The target is a DUF4326 domain-containing protein from Actinomycetes.

Target sequence: MTAPKRIQRKRTRGWRMPENTVYVGRPTKWRNPFAVDDGFVYRIGALTTMARGRAEAVLLYKRGLAADHYQLRYEGGDWRTNVIPTSVDDIRRELAGRDLACWCPLDAPCHADVLLELAAMEDI

Starting minibinder: EDAEDALDDIEYDLFDAYTERKIRAVLEKHRAKIKRFPELKGDLEAIVEGFMKEIEKLPDEFF

All structures and binding changes described here are computed predictions, not laboratory observations.

## Round 1: Leu14→Tyr

The binder's Leu14, in helix 1, hydrogen-bonds through its backbone to target Arg26. What does tyrosine do here?

The variant is predicted to bind worse, so the starting design remains the baseline, the best design so far. The model cannot place the variant reliably, and a backbone bond alone doesn't explain why leucine is preferred.

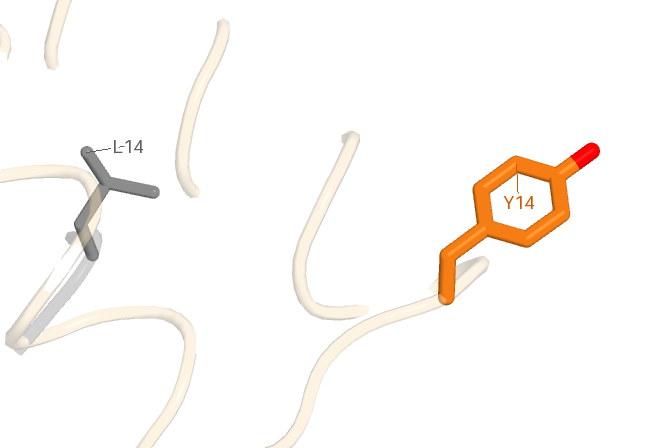
Leu14→Tyr on the earlier pose, with the old side chain gray and the new one orange; target residues, blue elsewhere, are too distant to draw. Each close-up shows one of several predicted models, with close polar atoms joined by dashes; the discussion ignores those that don't recur across predictions.

## Round 2: Tyr12→Gln

Can glutamine stand in for Tyr12, which lies against target Arg11 and Trp103 from helix 1?

Computed binding goes down, and tyrosine stays. No dependable structure emerges, but glutamine probably offers too little surface to replace an aromatic ring beside those flat side chains.

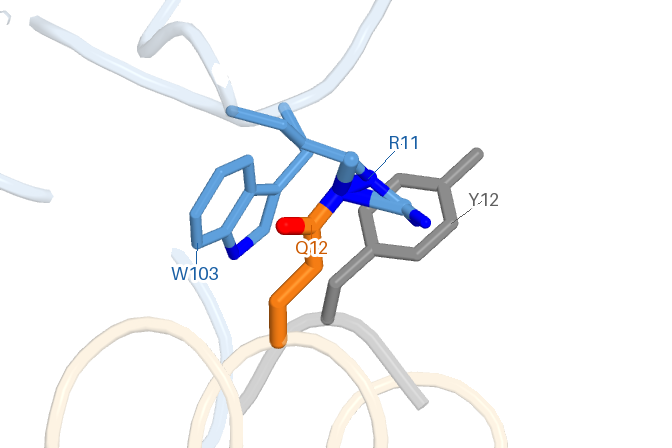
Tyr12→Gln with target Arg11 and Trp103.

## Round 3: Pro59→Met

In the loop after helix 3, the binder's Pro59 touches target Phe40. How does flexible methionine compare?

It underperforms in silico and is dropped. Its placement is uncertain, though proline's ring may be needed to keep this loop in shape.

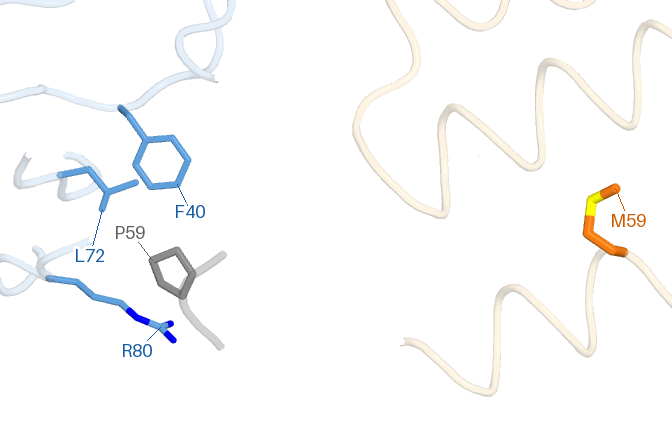
Pro59→Met on the earlier pose, with target Phe40, Leu72 and Arg80.

## Round 4: Phe15→His

Phe15, in helix 1, meets target Cys102 and Trp103 while its backbone hydrogen-bonds to Arg26. What changes with histidine?

The design is predicted to bind better and becomes the baseline. His15 keeps the backbone bond and the Trp103 contact but leaves Cys102. A smaller, more polar ring may suit this spot near an arginine, though no added contact accounts for the gain.

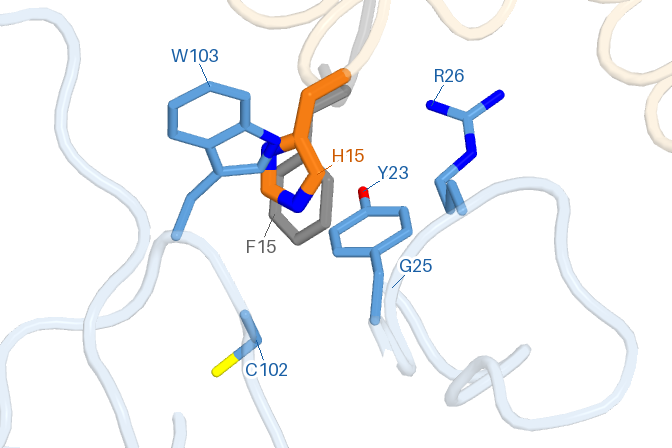
Phe15→His with target Arg26, Cys102 and Trp103.

## Round 5: Leu58→Trp

The binder's loop residue Leu58 has no consistent target contact in this baseline. Does a bulky tryptophan make a difference?

Computed binding is about the same, so leucine stays. Trp58 reaches target Phe40, as does the binder's Phe62, but Pro59 loses its hold there. The loop seems simply to trade contacts.

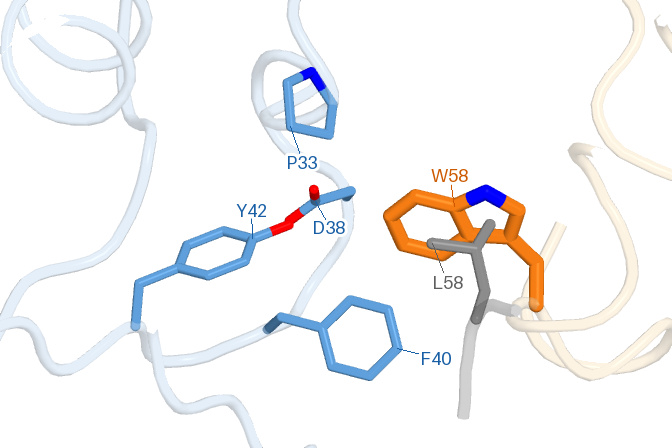
Leu58→Trp with target Pro33, Asp38, Phe40 and Tyr42.

## Round 6: Phe51→Asn

In helix 3, Phe51 rests against target Arg26 and Pro27. What if it becomes a small, polar asparagine?

The result is a large predicted loss, and the baseline stands. With no trustworthy complex to inspect, the likeliest reason is that this patch needs nonpolar cover.

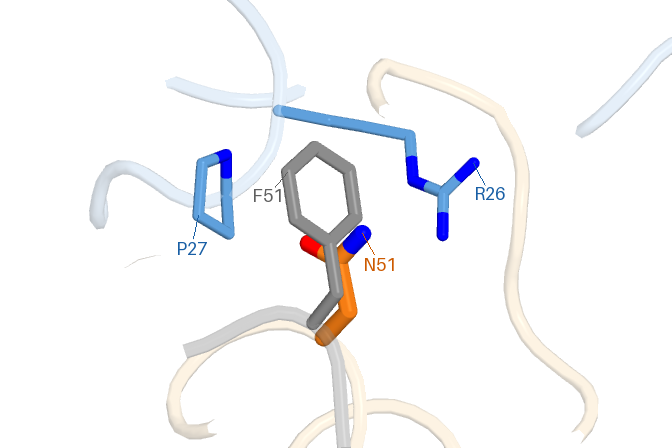
Phe51→Asn on the earlier pose, with target Arg26 and Pro27.

## Round 7: Asp8→Asn

Asp8, in helix 1, forms a salt bridge with target Arg9. What happens when asparagine keeps the shape but removes the charge?

Computed binding goes up, and Asn8 joins His15 in the baseline. It hydrogen-bonds to target Arg9 and the backbone of Lys10. Elsewhere, binder Asp13 gains a salt bridge to target Arg11, and binder Glu61 meets target Tyr74. An amide both donates and accepts hydrogen bonds, which may matter more here than charge.

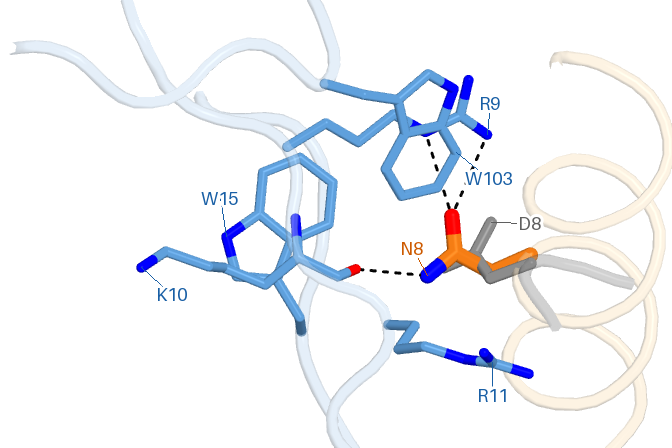
Asp8→Asn with target Arg9, Lys10 and Arg11.

## Round 8: His15→Phe

His15 touches target Trp103 and bonds through its backbone to Arg26. With Asn8 now in the same helix, how does the original phenylalanine fare?

It is less likely to bind, by the model, so histidine remains. Phe15 keeps both interactions and also leans on Arg26, so the contacts don't explain the loss. Still, the preference agrees with round 4.

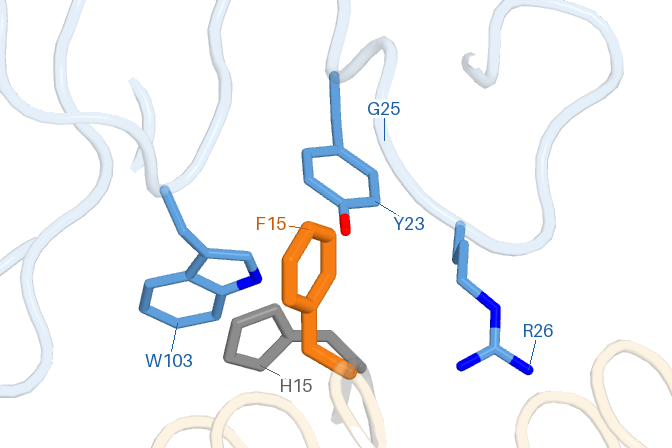
His15→Phe with target Tyr23, Gly25, Arg26 and Trp103.

## Round 9: Glu54→Lys

Glu54, in helix 3, lies against target Arg26 and Arg31 and forms salt bridges with both. What does reversing its charge do?

Computed binding falls sharply, and glutamate is kept. The model finds no convincing arrangement, presumably because lysine removes the bridges and brings positive charge up to the arginines.

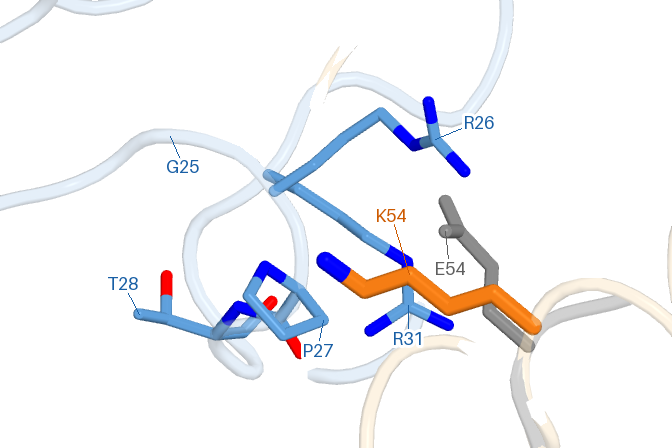
Glu54→Lys on the earlier pose, with target Arg26, Pro27 and Arg31.

## Round 10: Asn8→Trp

From helix 1, Asn8 hydrogen-bonds to target Arg9 and the Lys10 backbone. How does tryptophan do in its place?

It is predicted to bind far worse, leaving Asn8 in the baseline. The new contacts are unknown, but the large ring probably cannot reproduce the amide's bonds and may crowd the target loop.

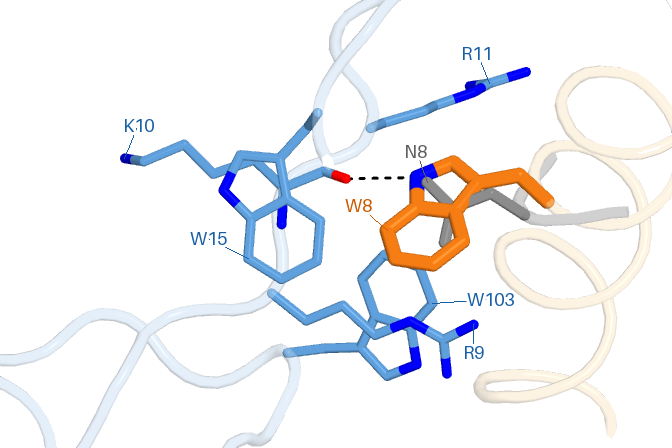
Asn8→Trp with target Arg9, Lys10, Trp15 and Trp103.

## Round 11: Gly50→Ser

Gly50, in helix 3, only grazes target Pro27. Does giving it serine's short side chain matter?

Predicted binding is essentially unchanged, and glycine stays. Ser50 makes fuller contact with Pro27, but that touch apparently adds little.

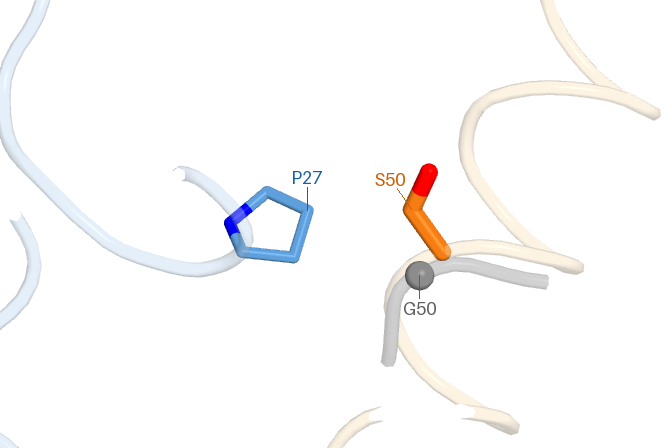
Gly50→Ser with target Pro27.

## Round 12: Phe51→Leu

Next along helix 3, Phe51 still covers target Arg26 and Pro27. What about leucine, nonpolar but without the ring?

It outperforms the baseline in silico and is carried forward. Leu51 holds both contacts, while binder Ile47 reaches target Pro27 and the backbone of binder Lys57 hydrogen-bonds to target Asn82. The smaller side chain may let the helix settle in while supplying the hydrophobic surface that asparagine lacks.

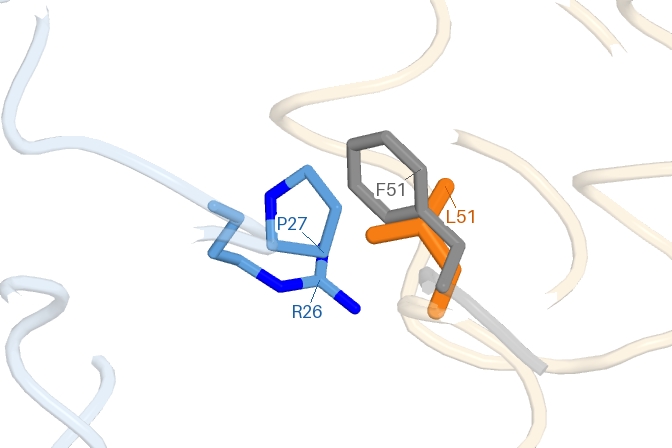
Phe51→Leu with target Arg26 and Pro27.

## Round 13: Gly50→Asp

With Leu51 beside it, Gly50 still just brushes target Pro27. Does a negatively charged aspartate change things?

There is no clear predicted gain or loss, so the baseline holds. Like serine, Asp50 sits against Pro27, and it finds no salt bridge. The position seems peripheral.

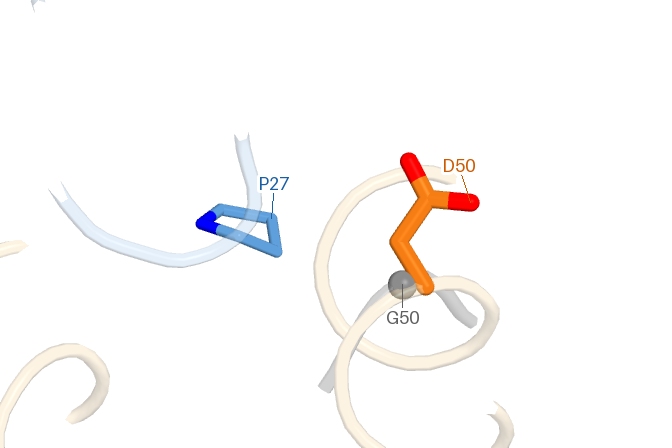
Gly50→Asp with target Pro27.

## Round 14: Asp5→Trp

Early in helix 1, Asp5 touches target Arg13, hydrogen-bonds to the Gly14 backbone and forms a salt bridge with Arg16. What does tryptophan bring?

It brings a predicted loss, and aspartate stays. Trp5 keeps the Arg13 contact and bonds to the backbone of target Arg11, but the links to Gly14 and Arg16 disappear. Binder Glu61 also loses a hydrogen bond to target Tyr74. The new bond probably cannot repay those losses.

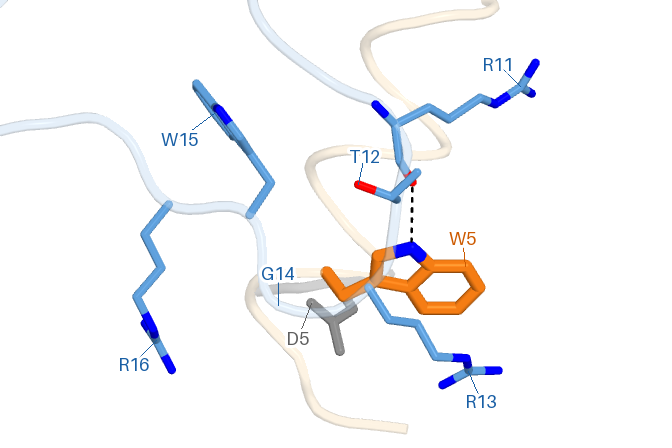
Asp5→Trp with target Arg11, Arg13, Gly14 and Arg16.

## Round 15: Leu51→Asp

Leu51 contacts target Arg26 and Pro27 from helix 3. How does an acid fare so near an arginine?

The variant is far less likely to bind, by the model, and leucine is retained. Asp51 does form salt bridges with target Arg26 and Arg31, but the binder shifts. Its Leu14 gains a backbone bond to Arg26, while its Glu54 lets go of that arginine and its Lys57 loses a backbone bond to target Arg80. Aspartate likely competes with Glu54 while stripping away nonpolar cover.

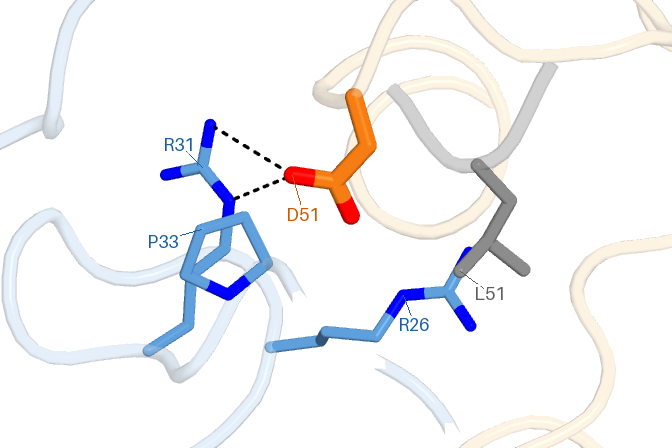
Leu51→Asp, with the old binder laid onto the new pose, beside target Arg26, Arg31 and Pro33.

## Round 16: Pro59→Val

The binder's loop residue Pro59 now nestles against target Phe40 and Leu72. Can valine, similar in size, do the same job?

Computed binding drops, and proline stays. Val59 makes no lasting contact. Binder Phe62 reaches target Tyr74, but binder Lys57, Leu58 and Glu61 lose hydrogen bonds to target Asn82, Arg80 and Tyr74, respectively. Together with the methionine result, this suggests that proline's rigidity positions its neighbors.

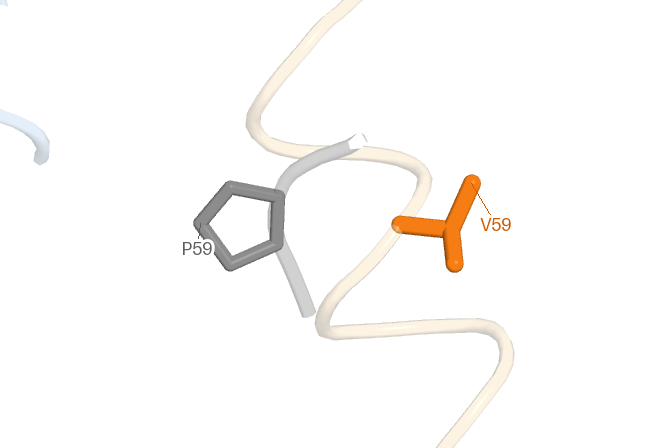
Pro59→Val, with the old binder laid onto the new pose and no target residue near enough to draw.

## What the predictions favor

The best design is the baseline from round 12, carrying the substitutions Asp8→Asn + Phe15→His + Phe51→Leu. It is predicted to bind far better than the start, with a confidently modelled interface.

Final sequence: EDAEDALNDIEYDLHDAYTERKIRAVLEKHRAKIKRFPELKGDLEAIVEGLMKEIEKLPDEFF

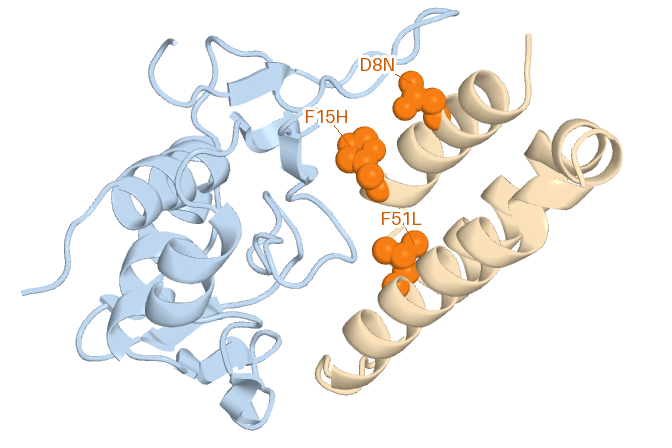
The final complex, with the target pale blue, the binder pale orange and the side chains changed from the start as orange spheres.

Along binder helix 1, the predictions favor acids facing the target's arginine-rich loop, notably Asp5 opposite Arg16. Position 8 does better with a small neutral amide than with an acid. Against target Trp103, the model prefers tyrosine to glutamine at 12 and histidine to phenylalanine at 15.

On helix 3, it favors a medium-sized hydrophobic residue at 51, against target Arg26 and Pro27, and glutamate at 54 to pair with Arg26 and Arg31. Position 50 tolerates serine or aspartate without benefit. In the following loop, proline at 59 best suits target Phe40 and Leu72, while tryptophan at 58 adds nothing clear.

The largest predicted penalties come from tryptophan at 8, small polar or acidic residues at 51 and lysine at 54. The model also disfavors tryptophan at 5, tyrosine at 14, and methionine or valine at 59.